The target is small ribosomal subunit protein bS6 from Alphaproteobacteria.

Target sequence: MRLYESVFIARQDISATQVETMADEFAGIITSTGGSIQKREYWGLRSLAYRIKKNRKGHYIMFNMETDSETLKEYERVMGLNEDVLRFLNIRIEEVEEGPSIIMQNKNERPSRGPREGGRDDDRADASKEATAPKSDDGATESSEG

Starting minibinder: QDDDDDDEDVRLIRAYFMRRLKRHRRYIARRAREEGLSPEEVRKLIKELIELRERFAEFLGIPPPQ

Modelled complex:
Amino acid sequence: MRLYESVFIARQDISATQVETMADEFAGIITSTGGSIQKREYWGLRSLAYRIKKNRKGHYIMFNMETDSETLKEYERVMGLNEDVLRFLNIRIEEVEEGPSIIMQNKNERPSRGPREGGRDDDRADASKEATAPKSDDGATESSEG
Amino acid sequence: QDDDDDDEDVRLIRAYFMRRLKRHRRYIARRAREEGLSPEEVRKLIKELIELRERFAEFLGIPPPQ
């Protein structure tokens, strides 16, 4: 058996749950012949640099997997028949990297352009709550604007 | 604002595949040194690397470079 990286892009108009079902079915092809899925990542619904079949976005899924060449051919065949798969790429790799990809690390970070107002409000609310938790004195005075 | 998020997605995905290419190039260089590969063997591996780069471009929906 050999190691492969498989990345596919699914149509933007299907749900994340449908994408998971698709991924389970494709992974099942690999495991049904004694192969294994070493890593599985859902990179999310991402903007494409170029429209693919009128899709501006697509769901990216990545596997690192161990399988043989005959199973990989069947896997590719089944992917190619799936109408919800826009593109796929399967490459031979030398090793599976430890830990999540840079894409998963970025996905866990909030995509923020620097909205700072939320942080101020959170700090103020939290400080007010802690200052008054042992007492019921302060509910009378705050006419909140928002 | 939405356009800036779109550019960030594309840049991140490209960076992932560029890193994959850099790792593969390093692997070729290491093999050439350790195994004493012939110039022909090295050329074949470099050709495979170029083909891999083209496959990444096509996969991402970007026209291949000339």
């Amino acid at each position: 058996m050999r190691l492969y990286e498989s990345v596919f892009i699914a149509r933007q108009d299907i749900s994340a749950t449908q994408v998971e079902t698709m991924a389970d079915e494709f992974a099942g092809i690999i495991t049904s012949t004694g192969g294994s899925i070493q890593k599985r990542e859902y990179w999310g619904l991402r903007s494409l640099a170029y429209r693919i079949k009128k899709n501006r976005k697509g769901h990216y899924i990545m596997f690192n997997m161990e399988t043989d060449s005959e199973t990989l051919k069947e896997y590719e065949r089944v992917m190619g028949l799936n109408e919800d798969v826009l593109r796929f790429l399967n490459i031979r790799i030398e090793e599976v990297e430890e830990g999540p990809s840079i894409i998963m690390q970025n996905k866990n970070e909030r995509p923020s352009r620097g909205p700072r107002e939320g942080g101020r409000d959170d700090d103020r609310a939290d400080a007010s709550k802690e200052a008054t938790a042992p007492k019921s004195d302060d509910g009378a005075t705050e006419s909140s604007e928002g | 604002q939405d356009d800036d998020d779109d550019d960030e997605d594309v840049r991140l995905i490209r960076a992932y595949f560029m890193r994959r290419l850099k790792r593969h190039r390093r692997y070729i260089a290491r093999r050439a040194r350790e195994e004493g590969l012939s110039p022909e063997e090295v050329r074949k591996l470099i050709k495979e690397l170029i083909e891999l780069r083209e496959r990444f471009a096509e996969f991402l929906g970007i026209p291949p470079p000339q």

All structures and effects on binding here are computed predictions, not measurements.

In round 1, the I13M, Y16H, Y27K variant is predicted to lose affinity relative to the starting design, the first baseline. Binder His16 keeps the tyrosine's hydrogen bond to target Glu5 but packs less widely, giving up target Ser101. Binder Met13 adds target Arg46 to the isoleucine's contacts, and binder Lys27 still rests on target Glu94. These modest changes do not single out a cause.

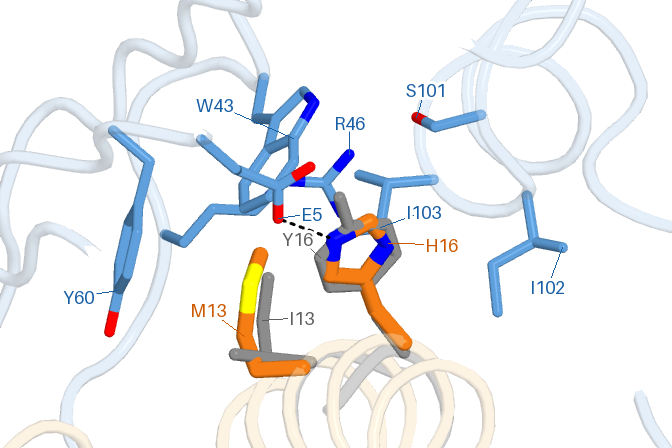
Y16H and I13M near target Glu5, Trp43, Arg46 and Ile103, with old side chains gray, new ones orange and target residues blue. The close-ups each come from a single predicted structure, whose polar contacts are dashed; the text goes by what most predictions agree on, which may be fewer bonds.

Round 2 combines L12W, I13F and F59L, which, per the model, probably lower affinity sharply. In the baseline, binder Leu12 and Ile13 on the first helix share target Ile103, while binder Phe59 on the second lies against target Val7, Ile9, Tyr60 and Arg87 to Leu89. The variant cannot be placed reliably, so its contacts are unknown.

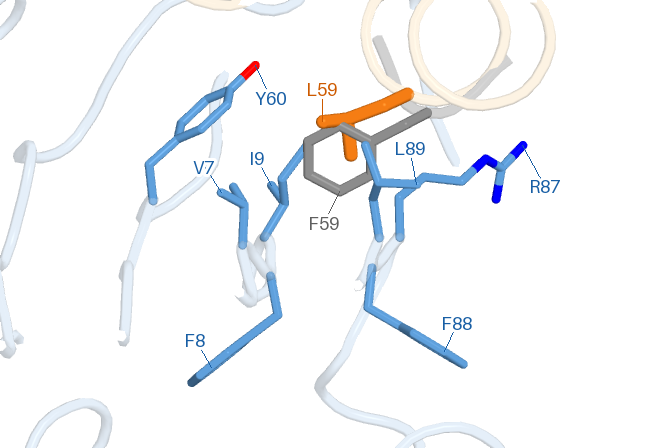
F59L with target Val7, Ile9, Tyr60 and Leu89.

Round 3 brings I13F, F17I and F59Q, and predicted binding goes far down. Binder Gln59 keeps only target Leu89 from the phenylalanine's patch, and binder Ile17 loses target Val7 and Leu89. Binder Phe13 keeps the isoleucine's partners, but the whole binder shifts. Removing both rings from a largely hydrophobic surface is a plausible cause.

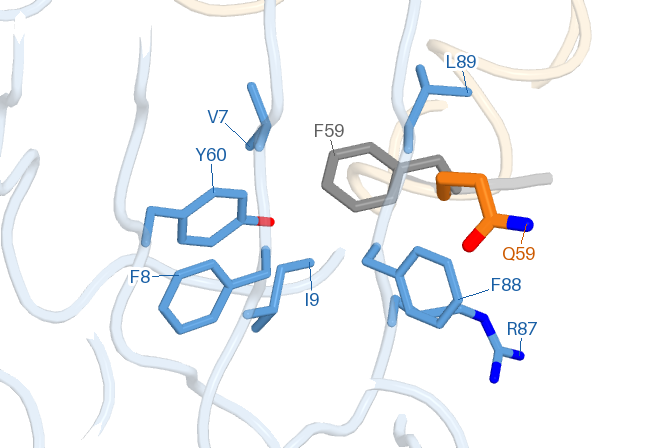
F59Q with target Val7, Ile9, Tyr60 and Leu89.

With Y16A, R23S and R55E in round 4, predicted binding weakens greatly. Binder Ala16 cannot hydrogen bond to target Glu5 and only grazes target Trp43 and Ile102. Binder Ser23 gives up the salt bridges to target Glu95 and Glu97, and binder Glu55 loses the hydrogen bond to the backbone of target Asn90. Each substitution removes a polar link, so all may contribute.

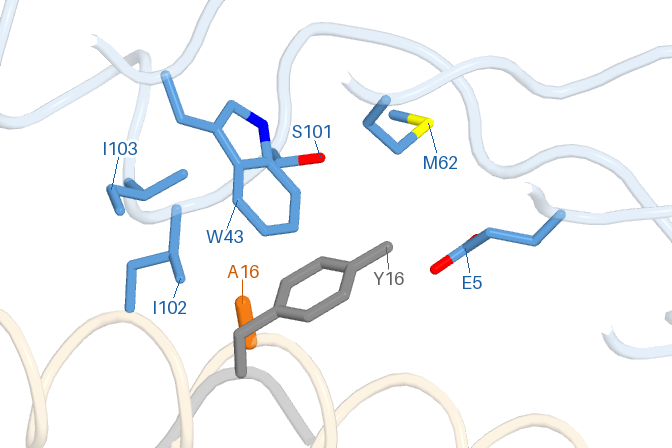
Y16A with target Glu5, Trp43 and Ile102.

Round 5's set, D6W, Y16W and F59Y, is a predicted loss for binding. Binder Trp6 trades a hydrogen bond to target Ser47 for packing on target Ala49, and binder Trp16 loses the bond to target Glu5. The binder shifts, leaving its Tyr59 on target Leu89 alone. The added hydroxyl may fit poorly where phenylalanine sat.

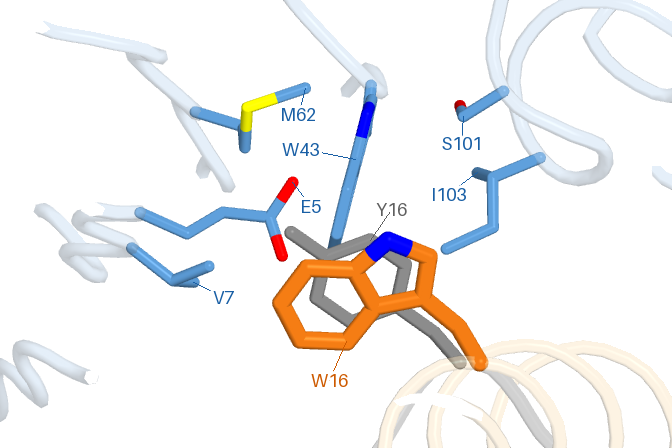
Y16W with target Glu5, Val7, Trp43 and Ile103, the old binder overlaid on the new pose.

In round 6, the F17V, R19H, L60N variant is expected to lose much of its affinity. Binder Val17 no longer holds target Val7 or Leu89, presumably because it is too short. Binder His19 replaces a salt bridge to target Glu97 with a hydrogen bond and packing, while binder Asn60 stays as peripheral as the leucine was.

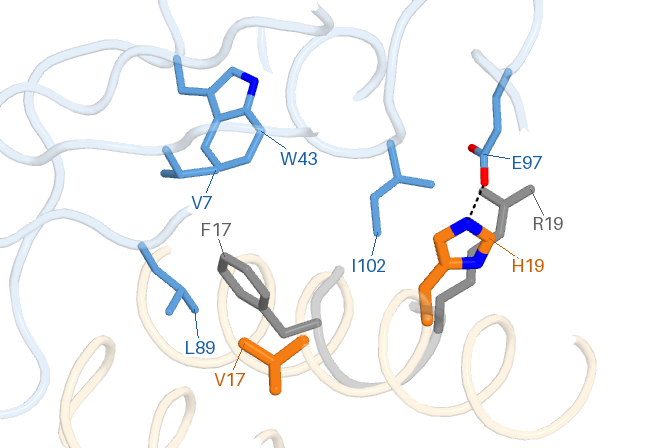
R19H and F17V with target Val7, Leu89 and Glu97.

Round 7 makes E8D, F56I and F59I, which the model suggests lower affinity. Binder Ile56 keeps target Leu89 but loses Ile91. Binder Ile59 retains target Arg87 to Leu89 but misses Val7, Ile9 and Tyr60, and binder Asp8 drops a faint contact with target Asn106. Isoleucine is hydrophobic, but apparently lacks the reach of the rings.

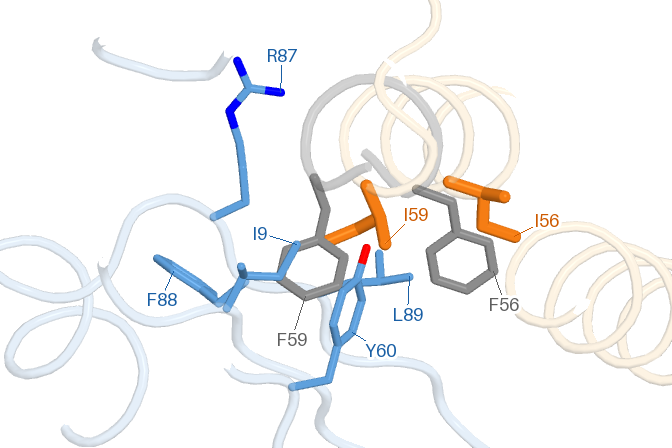
F59I and F56I with target Ile9, Tyr60, Arg87 and Leu89, the old binder overlaid on the new pose.

Under V10I, Y16H and Y27W in round 8, computed binding goes down. Binder Ile10 and Trp27 meet the same target residues as their predecessors, Ala49 and Glu94, so the extra bulk finds no new partner. Binder His16 again keeps the bond to target Glu5 with reduced packing. The contacts do not clearly explain the decline.

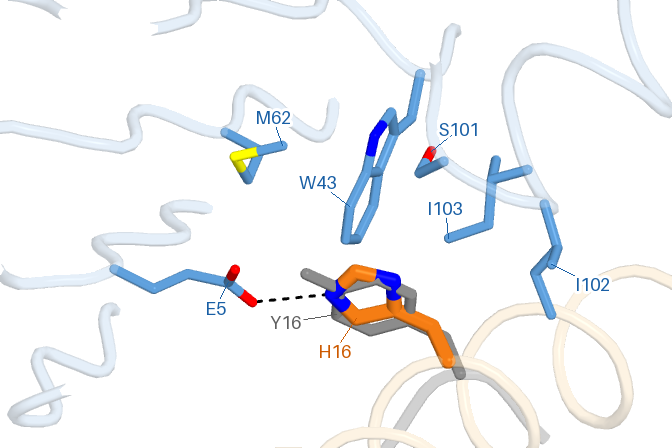
Y16H with target Glu5, Trp43, Ile102 and Ile103.

With E8P, Y16H and R19H in round 9, predicted binding holds about steady, and the baseline stays. Binder His16 and His19 hydrogen bond to target Glu5 and Glu97 respectively, and binder Pro8 makes no lasting contact. Both histidines are tolerated here, which suggests that their partner substitutions mattered in the earlier losses.

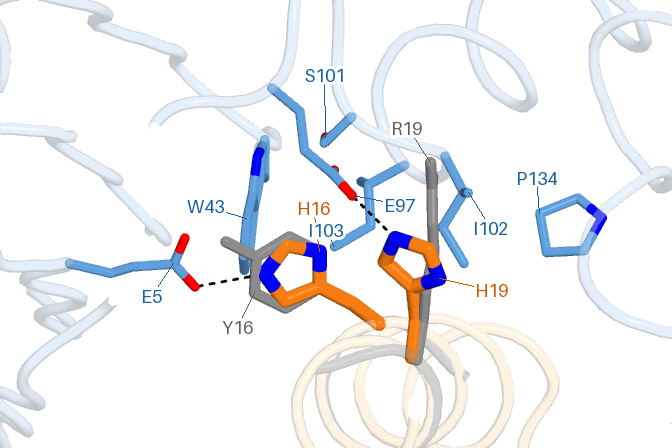
Y16H and R19H with target Glu5, Trp43 and Glu97, the old binder overlaid on the new pose.

Round 10's combination of L12F, Y16K and G61A is a large predicted loss for binding. Binder Phe12 keeps target Asn106 but leaves Ile102 and Ile103. Binder Lys16 forms a salt bridge with target Glu5 yet also loses target Ile102, and binder Ala61 settles against target Tyr50. The new charge pair does not seem to repay the lost hydrophobic packing.

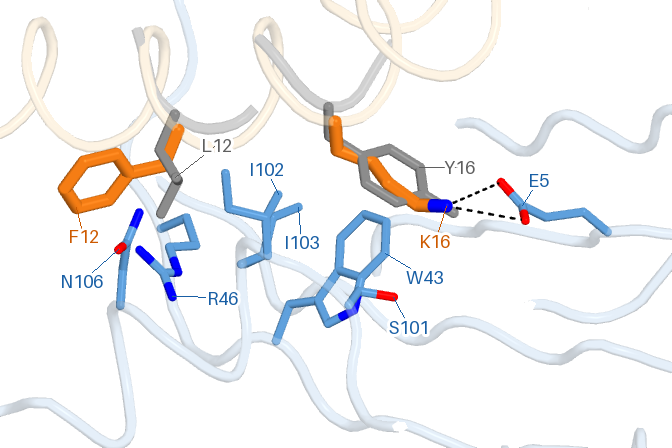
Y16K and L12F with target Glu5, Ile102, Ile103 and Asn106.

In round 11, the D9M, L12E, F59H variant is predicted to lose affinity heavily. Binder Met9 forfeits the aspartate's salt bridge to target Arg46 and its bond to the backbone of target Ser47. Binder Glu12 pairs with target Arg46 instead but leaves target Ile102 and Ile103. Binder His59 only brushes target Ile9 and Arg87, so this smaller, polar ring appears a poor stand-in for phenylalanine.

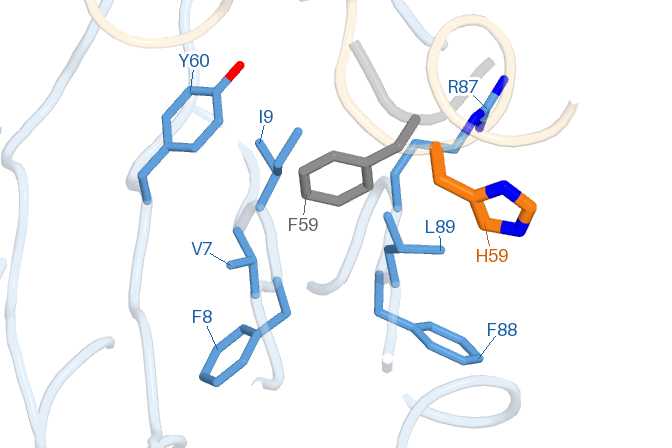
F59H with target Ile9, Tyr60, Arg87 and Leu89.

Round 12 introduces D2P, D3P and H24R, which, per the model, probably boost affinity. In the binder's N-terminal loop, Pro3 now packs on target Ala49, while Pro2 stays free. Binder Arg24 bonds to the backbone of target Arg92, where the histidine bonded to target Glu94. The new packing, a stiffer and less acidic loop, or the arginine's reach could each help. All three substitutions enter the baseline.

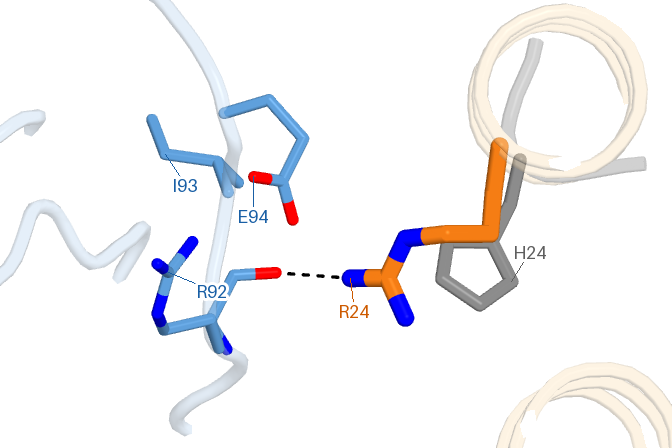
H24R with target Arg92, Ile93 and Glu94.

Round 13 applies L12V, I13K and F59E, and predicted binding falls far below the new baseline. Binder Val12 keeps only target Ile103. Binder Lys13 gains hydrogen bonds to target Tyr60 and the Ser47 backbone but loses target Trp43 and Ile103, and binder Glu59 retains just target Leu89. Charged side chains appear ill suited to these nonpolar patches.

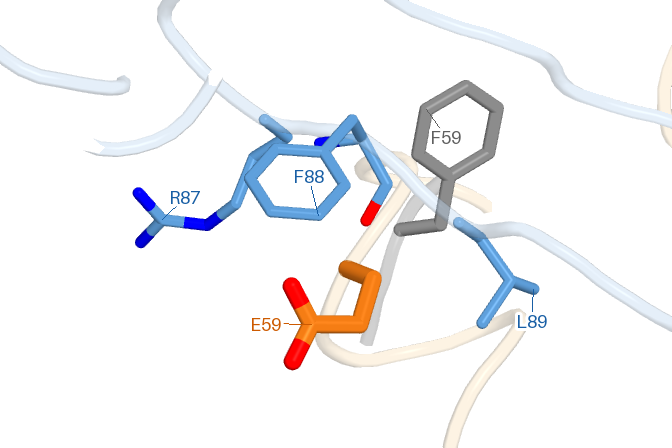
F59E with target Arg87, Phe88 and Leu89, the old binder overlaid on the new pose.

With V10K, R20N and R24N in round 14, modelled binding weakens markedly. Binder Asn20 loses the salt bridge to target Glu5 and the packing on target Ile91, and binder Asn24 loses the bond to the backbone of target Arg92. Binder Lys10 still meets target Ala49. Short, neutral asparagines probably cannot reach what the arginines did.

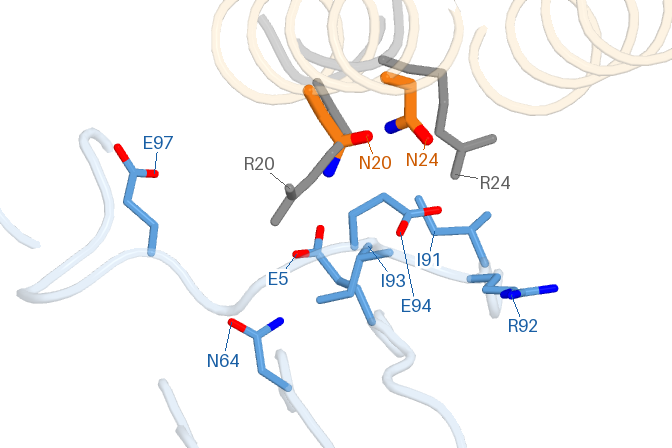
R20N and R24N with target Glu5, Ile91, Arg92 and Glu94.

Round 15's set, F17L, R20Y and L60F, is a major predicted loss for binding. Binder Leu17 only skims target Val7 and Leu89, where phenylalanine packed. Binder Tyr20 lies against target Ile91 and Ile93 and hydrogen bonds to target Glu5, but the salt bridge is gone. Binder Phe60 remains marginal, so the lost ring and lost charge are the likelier causes.

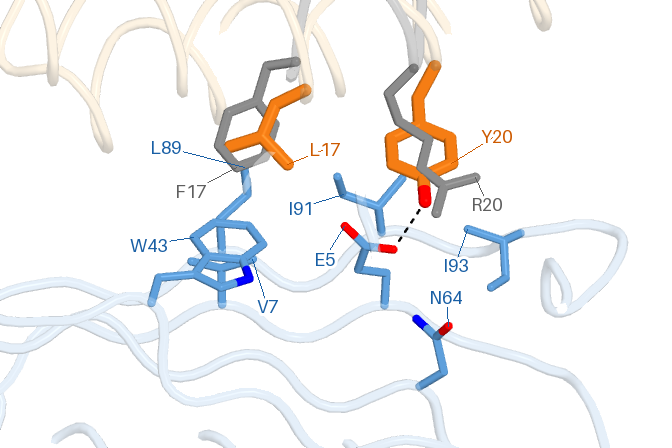
R20Y and F17L with target Glu5, Val7, Leu89 and Ile91.

In round 16, the D5A, Y16H, E58R variant is predicted to gain affinity. Binder Ala5 has no stable contact, binder Arg58 keeps the glutamate's backbone bond to target Arg87, and binder His16 behaves as before. Elsewhere, binder Asp4 gains a backbone hydrogen bond with target Ala49, and binder Val10 reaches target Leu48. Since His16 also appears in weaker and unchanged variants, removing two acidic side chains may matter more, though nothing isolates this. All three are carried forward.

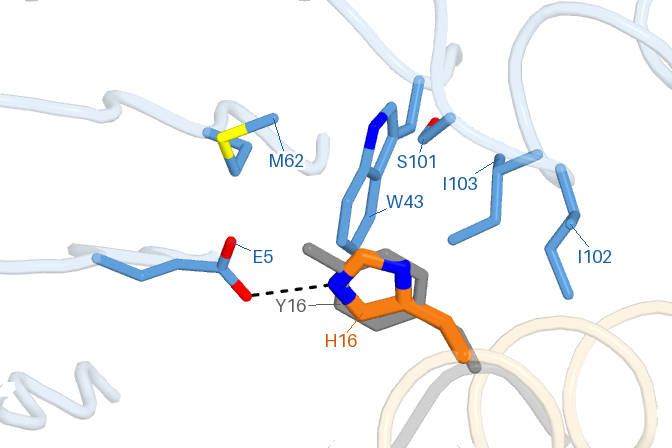
Y16H with target Glu5, Trp43, Ile102 and Ile103.

Round 17 makes I13A, R55K and I62F, which the model suggests reduce affinity. Binder Ala13 loses target Trp43, Arg46 and Tyr60 and scarcely reaches Ile103, and neighbouring binder Leu12 slips off target Ile102 and Ile103. Binder Lys55 keeps its charge but not the bond to the backbone of target Asn90. Binder Phe62 packs on target Ala49, apparently too little to compensate.

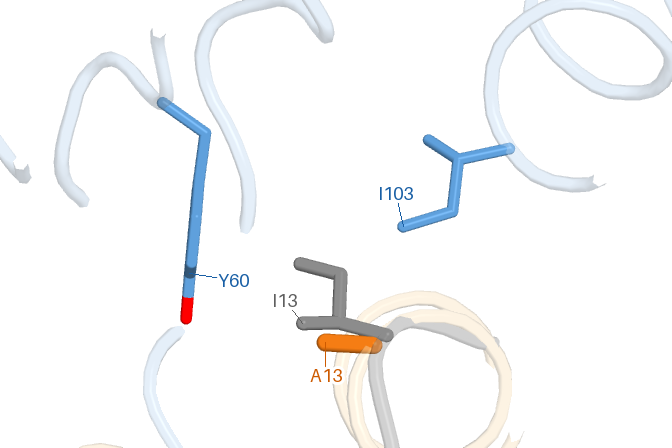
I13A with target Tyr60 and Ile103, the old binder overlaid on the new pose.

Under P3G, Y27N and F59A in round 18, predicted binding drops steeply. Binder Gly3 loses target Ala49, and the adjacent backbone bond from binder Asp4 goes too. Binder Asn27 adds a hydrogen bond to target Glu94, but binder Ala59 holds only target Leu89. Vacating the phenylalanine's patch is probably the main cost.

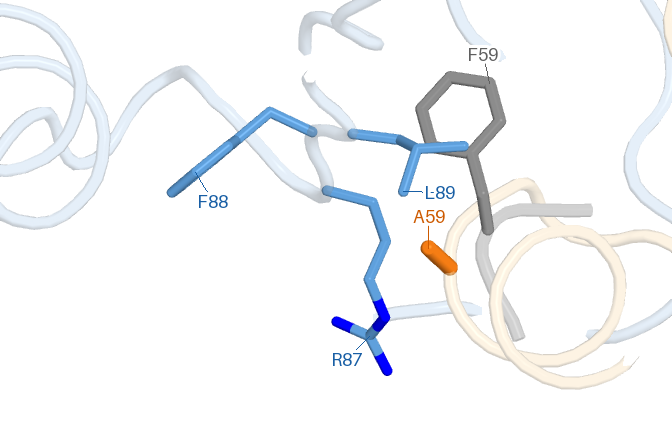
F59A with target Arg87, Phe88 and Leu89, the old binder overlaid on the new pose.

The best design is that of round 16, carrying D2P, D3P, D5A, Y16H, H24R and E58R. It has a confidently modelled interface and is predicted to bind better than the start.

Final sequence: QPPDADDEDVRLIRAHFMRRLKRRRRYIARRAREEGLSPEEVRKLIKELIELRERFARFLGIPPPQ

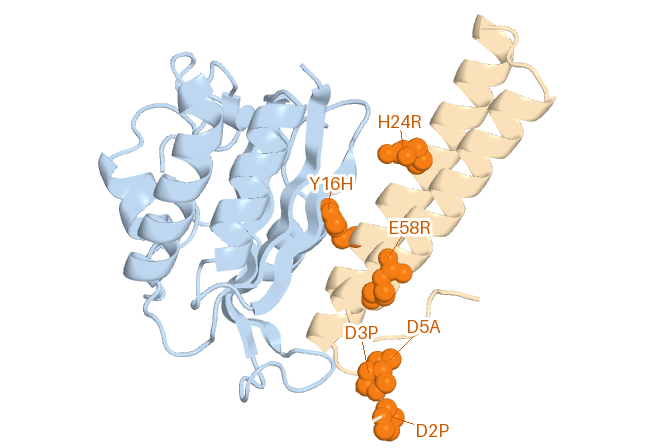
The final complex, with the target pale blue, the binder pale orange and side chains changed from the start as orange spheres.

The predictions favor a hydrophobic centre, although substitutions always came in groups and each position's role is inferred. Binder Phe59, Phe17 and Phe56 cover the target surface around Val7, Ile9, Tyr60, Leu89 and Ile91, while binder Leu12 and Ile13 cover target Trp43, Ile102 and Ile103. Every variant replacing one of these fares worse, even with another hydrophobic residue. Binder position 16 suits tyrosine or histidine, rings that both pack on target Trp43 and hydrogen bond to target Glu5.

Around this centre, the predictions favor binder Arg20 and Arg23 facing target Glu5, Glu95 and Glu97, with arginine or histidine at binder position 19. Binder Arg24 and Arg55 reach the target backbone, binder Asp9 pairs with target Arg46, and a less acidic, proline-containing N-terminal loop lies beside target Ala49. The changes to avoid are shrinking the phenylalanines, putting charges on the hydrophobic patches and shortening the arginines that reach target Glu5, Glu95 and the backbone.